Substitutions in a nanobody designed against MalI

The target was the maltose regulon regulatory protein MalI, from Enterobacteriaceae.

Target sequence: MLPRASYLDDVDLIRPDNMQAAQLVTEHLIRRGHQRIAWLGGQSASLTRAERVGGYCATLLKYGLPFHSEWVLECESSQKQAAEAMTGLLRQNPTITAVLCYNNVVATGALVRSVTGWKTERGRWRRELL

Starting nanobody, numbered sequentially along the chain: QVQLQESGGGLVQPGGSLRLSCAASGDISRFDSMGWYRQSPGKQRELVATISSDGGTTHVYSVKGRFTISRENAKNAWYLQMNSLKPEDTGVYYCHAYSEDLGESWGQGTQVTVSS

This is the structural model for those sequences.
């Protein structure tokens, strides 16, 4: 599947609405009881990342949850770099309960590290990656 | 399978108050999240408030300072206290619960009408 944003007129008509998609997944986590939600991945030069992080931020604001810049991390889309970034994120921010990932590669890397450093137990920790 | 039943809806004038209750047929300490949604005429159902298993709450910005979600584990119930009601709060209110083990549960809905 190729991104369709830039080389055909009708590509804009089939481009995913990155902001709306991020709003929906962030709200999904909120309705499941998450209040401390972080973002992992993408790089600051990426319009796609800006749109997705924008949706995450807008949804936090909609539900009165504070924005924490230290919970929004960049990383390259590689499993190794995502795993390293996830490890640092969890070490420095042990109260977060959910992480939204920029793409599947970032999510896969984050999951590998989270198995060693996260645990989920009723009444203590709940973890969810998207 | 846990069943949920709302109560406390009704007709009220602007500025008034209502308290919605959601009674669960089972132990609510097993839920990861309990909440309230509303569906206004011509709109999609929207999340109004949640309370998580650790007691943390969220409220949609349009009800901030006016609505408060709370729970009573001993009664297997949670509540939405609605103060300073406005006509735009009119809609059907649904209680909702989520647990990883049990999935989602929904009530049948209770009508709230705020009309002068």
């Amino acid at each position: 599947m190729l991104p369709r944003a830039s080389y055909l007129d009708d590509v804009d008509l089939i481009r995913p609405d990155n902001m709306q998609a991020a709003q929906l997944v962030t709200e999904h986590l909120i309705r499941r009881g998450h209040q401390r939600i972080a973002w992992l991945g993408g790089q600051s030069a990426s319009l796609t990342r800006a749109e997705r992080v924008g949706g995450y931020c807008a949804t936090l604001l909609k539900y009165g949850l504070p924005f924490h810049s230290e919970w929004v991390l960049e990383c390259e889309s590689s499993q190794k770099q995502a795993a390293e970034a996830m490890t640092g994120l969890l070490r420095q921010n042990p109260t977060i309960t959910a992480v939204l990932c920029y793409n599947n590669v970032v999510a896969t890397g984050a999951l590998v590290r989270s198995v060693t450093g996260w645990k989920t137990e009723r009444g203590r920790w709940r973890r969810e990656l998207l | 399978q846990v069943q949920l039943q709302e109560s406390g809806g009704g007709l009220v004038q602007p500025g008034g108050s209502l308290r919605l209750s959601c009674a669960a047929s089972g132990d609510i300490s097993r839920f990861d999240s309990m909440g309230w949604y509303r569906q206004s005429p011509g709109k999609q159902r929207e999340l109004v408030a949640t309370i998580s298993s650790d007691g943390g709450t969220t409220h949609v910005y349009s009800v901030k300072g006016r609505f408060t979600i709370s729970r009573e584990n001993a009664k297997n119930a949670w509540y939405l206290q609605m103060n300073s009601l406005k006509p735009e709060d009119t809609g059907v209110y649904y209680c909702h619960a989520y647990s990883e083990d049990l999935g989602e549960s929904w009530g049948q809905g209770t009508q709230v009408t705020v009309s002068s």

All structures and binding outcomes here were computed predictions, and none was measured in an experiment.

Round 1 tried S33D in the binder's CDR1, for which the model expected binding to fall sharply. Serine had hydrogen-bonded to the backbone of target R31 and rested against R32. With aspartate, the binder could not be placed reliably, despite the positive charges nearby. The starting design remained the parent, the best design so far and the basis for the next substitution.

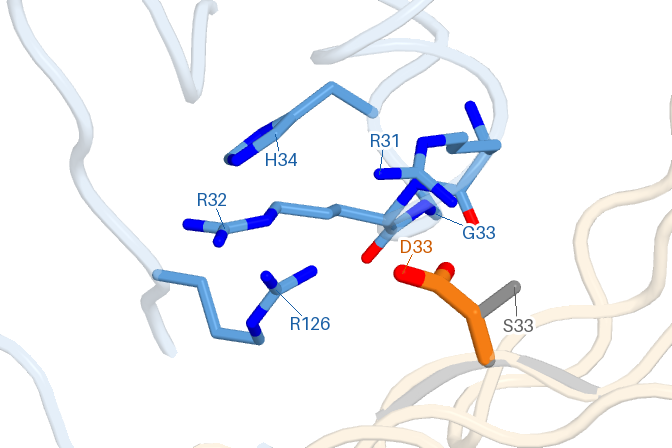
S33D overlaid on the parent's pose, with the old side chain gray, the new one orange, and target residues including R31, R32 and G33 blue. Each close-up shows one of several predicted models, with close polar atoms joined by dashes; the description keeps to bonds found in a majority of the models.

In round 2, S33N seemed to help predicted binding. Asparagine kept the serine's contacts, added a hydrogen bond to the backbone of target I30, and took over packing against target G33 from binder S52. Its amide can donate hydrogen bonds to backbone carbonyls, which aspartate cannot, and this probably separated the similarly shaped residues. This design became the parent.

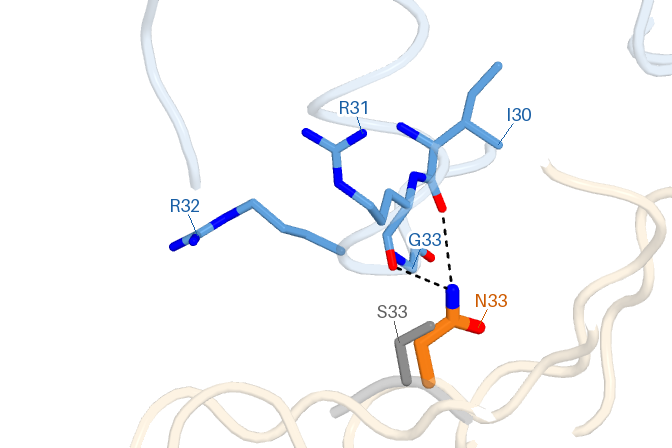
S33N beside target I30, R31, R32 and G33.

Introduced into CDR3 in round 3, Y98F was a neutral change for modelled binding. Removing the hydroxyl cost the hydrogen bond to target R32, but the ring still lay against that arginine, and binder E100 gained a salt bridge to it. The hydroxyl was apparently either dispensable or compensated for. The parent kept Y98.

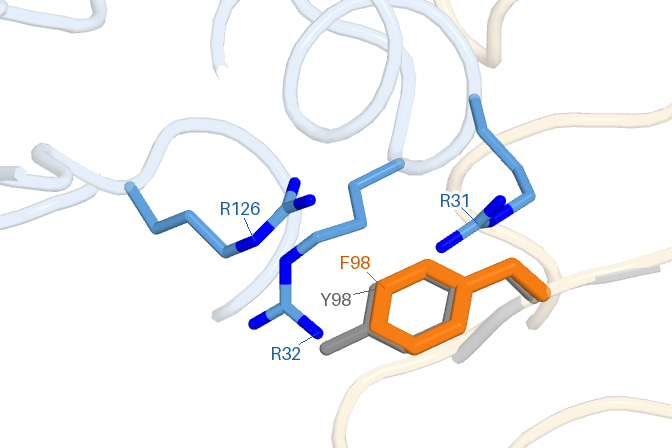
Y98F with target R31, R32 and R126.

With T50Q applied to CDR2 in round 4, predicted binding was greatly reduced. Threonine had only grazed target Q35, whereas glutamine packed against target I30 and hydrogen-bonded to its backbone. Binder T58 gained contact with target Y63, but binder N33 lost its own bond to I30, and binder D32 lost its salt bridge and packing with target R126. The new bond may simply have displaced a better one. T50 stayed.

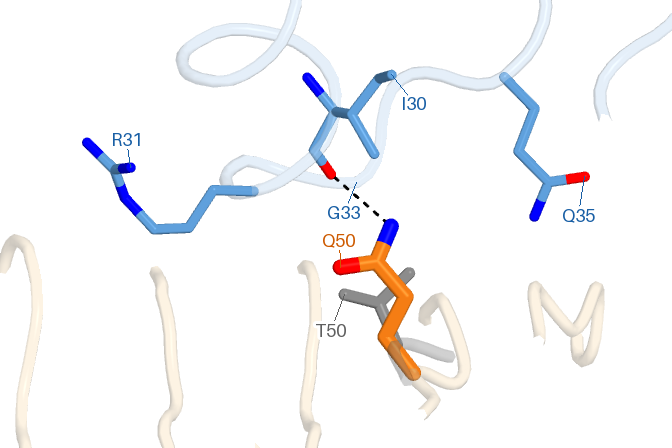
T50Q near target I30, R31, G33 and Q35.

For S52Q in CDR2, in round 5, the model expected binding to drop steeply. Serine had hydrogen-bonded to target Q35, while the variant gave no dependable binding arrangement. Glutamine may have been too long for the space, and it was not kept.

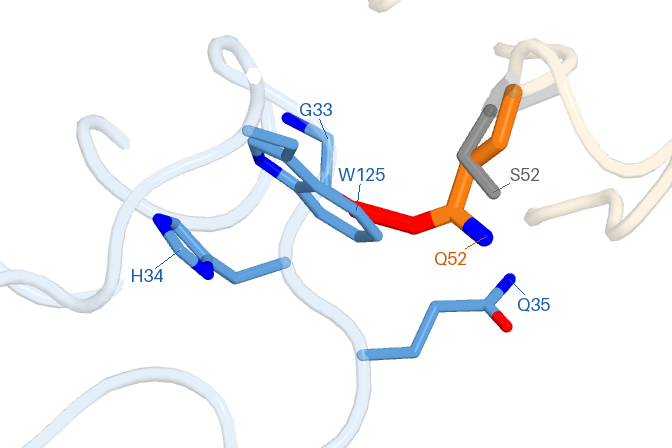
S52Q with target G33, H34, Q35 and W125.

In round 6, S53N in CDR2 seemed not to matter for predicted binding. Serine and asparagine alike only brushed target R122, suggesting a position at the margin of the interface. The parent was unchanged.

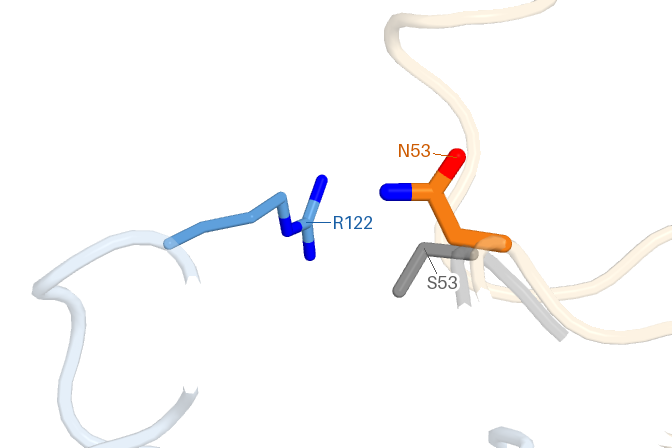
S53N next to target R122.

Introduced in round 7, Y98W left computed binding about level. Tryptophan packed against target R32 without the tyrosine's hydrogen bond, so, as with phenylalanine, an aromatic face appeared sufficient. Binder D32 also parted from target R126 at no evident cost, a reason for caution in blaming that loss elsewhere. Tyrosine was retained.

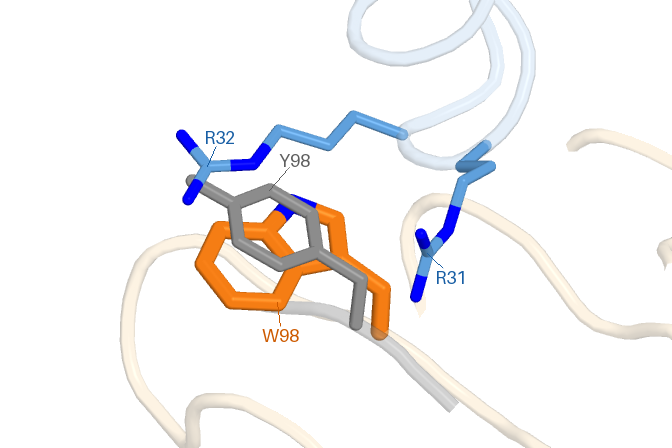
Y98W alongside target R31 and R32.

With T50M applied in round 8, binding was predicted to be much weaker. In place of threonine's glancing contact with target Q35, there was no trustworthy pose to examine. Polar glutamine and nonpolar methionine had both fared badly, which pointed to length as the likely problem. The parent kept threonine.

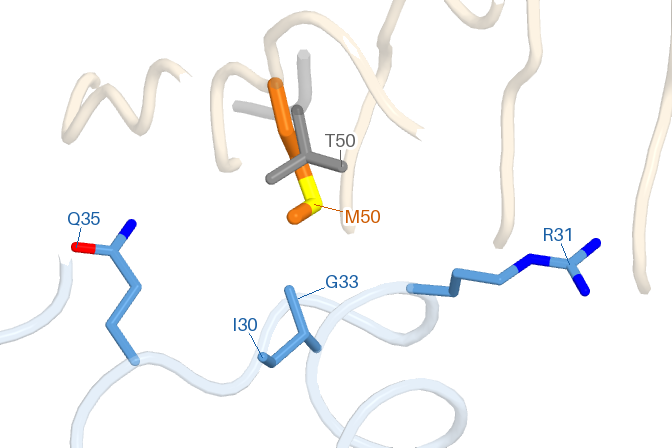
T50M among target I30, R31, G33 and Q35.

For D32Y in CDR1, in round 9, the model expected a large fall in binding. Aspartate had formed salt bridges with target R124 and R126, and tyrosine preserved only the packing on R126. Hydrogen bonds from binder N33 to target I30 and from binder S52 to target Q35 disappeared too, so the bulky ring may have disturbed the wider interface. It was discarded.

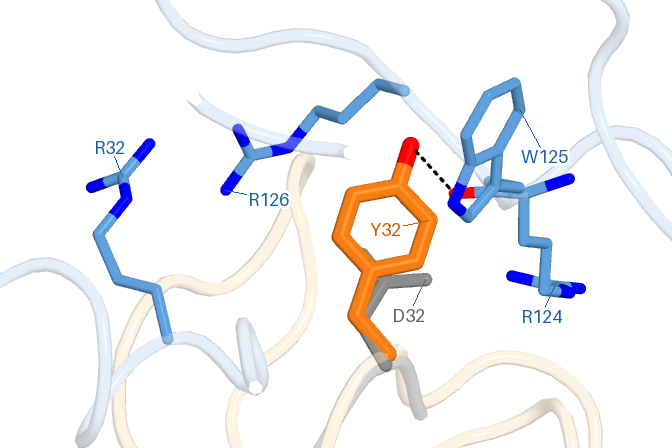
D32Y with target R32, R124, W125 and R126.

In round 10, D32W seemed to hurt predicted binding, though less than tyrosine had. Tryptophan likewise lay against target R126 and gave up the salt bridges, but contacts elsewhere survived. Together, these rounds suggested that a small acid suited this arginine-rich patch better than a large ring. Binder D32 stayed.

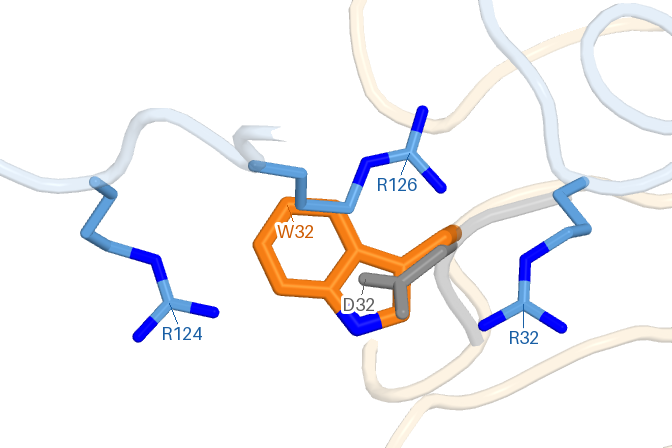
D32W near target R32, R124 and R126.

Introduced into CDR2 in round 11, G56D was a major setback for modelled binding. Glycine's backbone had hydrogen-bonded to target Q35. Aspartate packed against Q35 instead, and the backbone bond passed to binder T57. Binder S52 lost its bond to Q35, and binder D32 let go of target R126. A side chain here plausibly crowded Q35 or reshaped the loop, and glycine was kept.

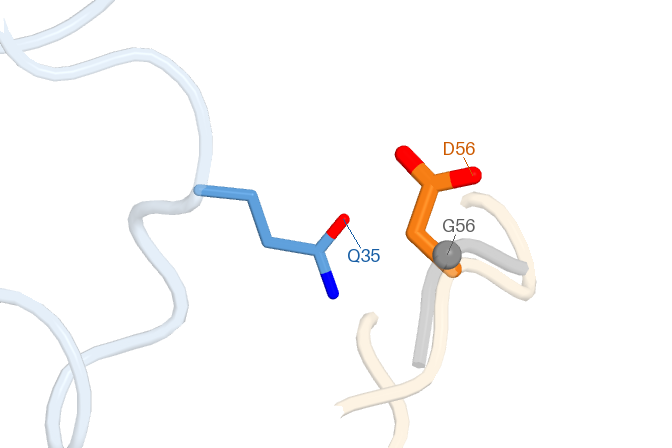
G56D beside target Q35.

With E104Y applied to CDR3 in round 12, predicted binding was severely reduced. Glutamate had made only marginal contact with target R31, yet the variant could not be positioned with confidence. Losing a negative charge near a basic surface might have mattered, but the contacts did not explain so large an effect. The parent stood.

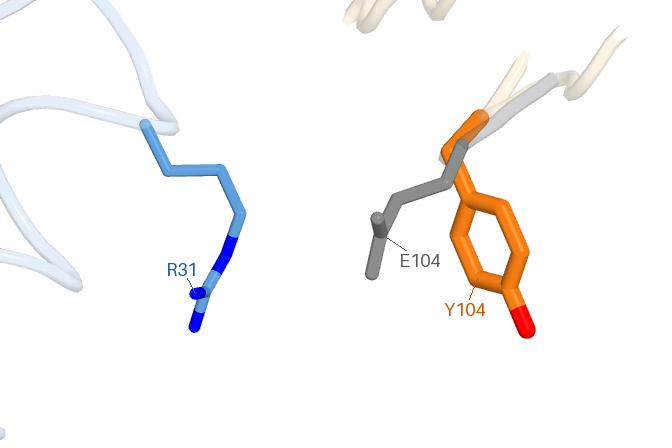
E104Y overlaid on the parent's pose, with target R31.

For S52P, in round 13, the model expected binding to fall. Proline packed against target G33 and Q35 but could not replace serine's hydrogen bond to Q35. The binder shifted, separating its D32 from target R126 and breaking the salt bridge between its D54 and target R36. The rigid ring may have distorted CDR2, and it was not carried forward.

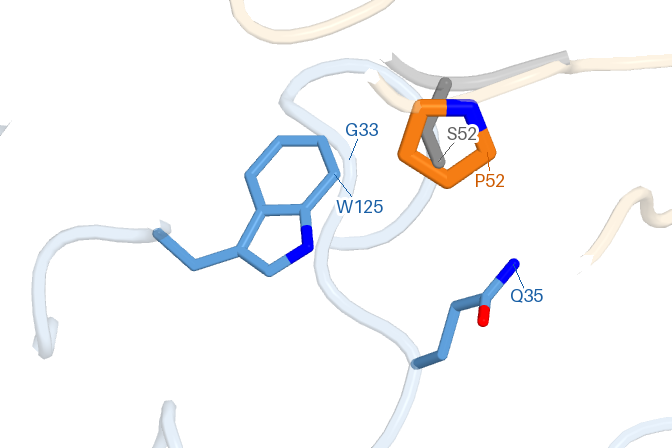
S52P with target G33, Q35 and W125.

In round 14, S52N appeared to improve predicted binding. Asparagine exchanged the hydrogen bond to target Q35 for one to the backbone of target G33, and also packed against that glycine. It probably offered the polar group that proline lacked, at a reach that fitted better than glutamine's. This design, carrying S33N and S52N, became the parent.

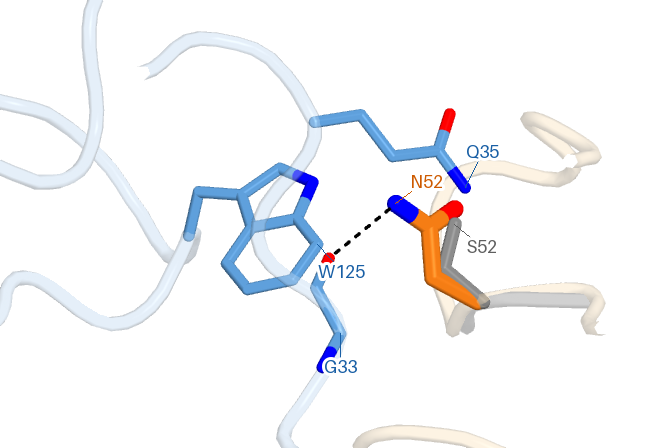
S52N with target G33, Q35 and W125.

Introduced into CDR2 in round 15, D54E was neutral for computed binding. In the current parent, D54 had no stable partner, and the longer glutamate reached target R36 to form a salt bridge. Binder S29 also gained a backbone hydrogen bond to target R124. The cost of ordering and desolvating flexible charged groups may have offset these gains. D54 was retained.

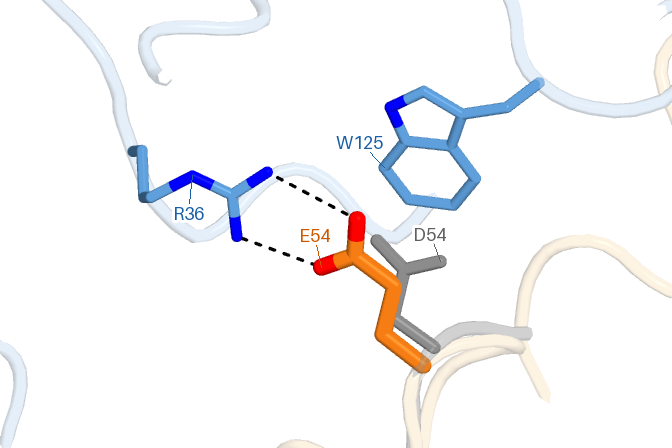
D54E near target R36 and W125.

With T57K applied to CDR2 in round 16, predicted binding was maintained. Threonine had skimmed target Q35 and L65, and lysine skimmed only Q35, so neither side chain seemed to contribute much. Binder Y61 lost its packing on target K62 without apparent penalty. The substitution was not adopted.

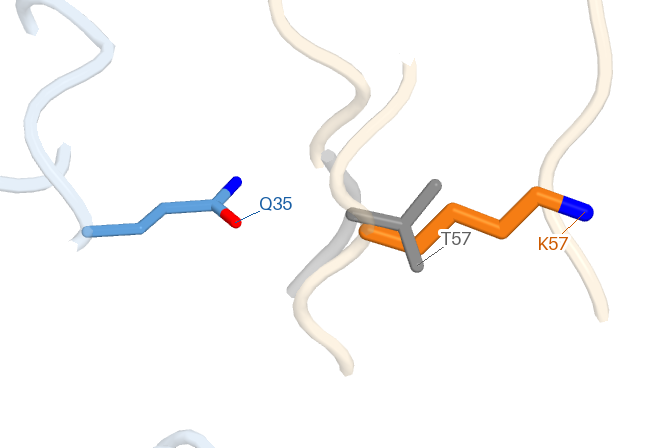
T57K beside target Q35.

For N33D, in round 17, the model expected binding to fall heavily. Asparagine had hydrogen-bonded to the backbone of target I30 and R31 while nestling against R31, R32 and G33. Aspartate again yielded no reliable pose. Since the shape hardly changed, the likely cause was a negative charge facing backbone carbonyls where a donor had been. N33 stayed.

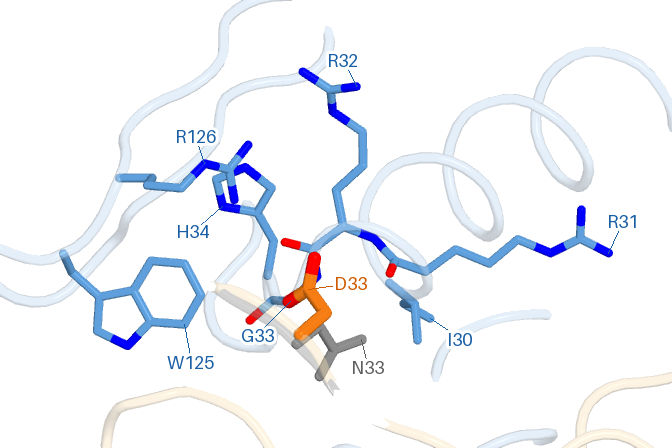
N33D overlaid on the parent's pose, with target residues including I30, R31, R32 and G33.

The best design overall was the one from round 14, with S33N and S52N. It was predicted to bind better than the starting nanobody, and its interface was modelled with confidence.

Final sequence: QVQLQESGGGLVQPGGSLRLSCAASGDISRFDNMGWYRQSPGKQRELVATINSDGGTTHVYSVKGRFTISRENAKNAWYLQMNSLKPEDTGVYYCHAYSEDLGESWGQGTQVTVSS

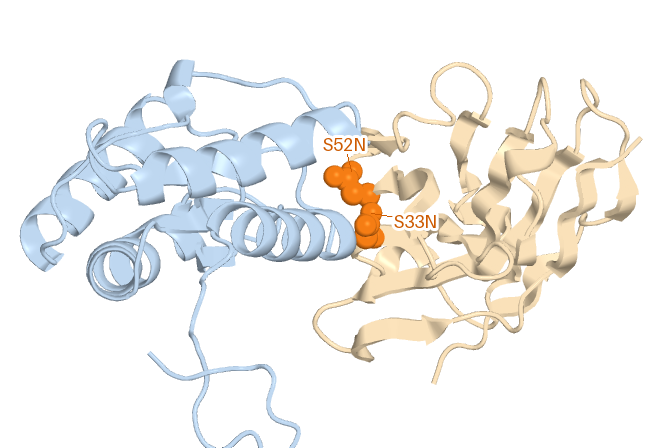
The whole final complex, with the target pale blue, the binder pale orange, and the S33N and S52N side chains as orange spheres.

Against this target, the predictions favored short, neutral amides at binder positions 33 and 52, where they could hydrogen-bond to the target backbone at the end of a helix (I30 and R31) and in the following loop (G33). They also favored glycine at binder 56, its backbone bonded to target Q35, and accepted each aromatic ring tried at binder 98 against target R32. Aspartate was preferred to large rings at binder 32, although in the final model it was binder E100 that paired with target R126.

The framework carried the rest of the interface, with binder Y37 against target R31, binder L47 and V60 against target Y63, binder V60 and Y61 against target K62, and binder T58 against target Q35 and L65. These positions were never varied, so their best side chains remained unknown.

The predictions disfavored aspartate at binder 33 or 56, long side chains at 50, glutamine or proline at 52, and tyrosine in place of E104, while the peripheral substitutions at 53, 54 and 57 brought no expected gain. Although the site was rich in arginine, the predicted improvements came from closely fitted hydrogen bonds to its backbone, and none came from added negative charge.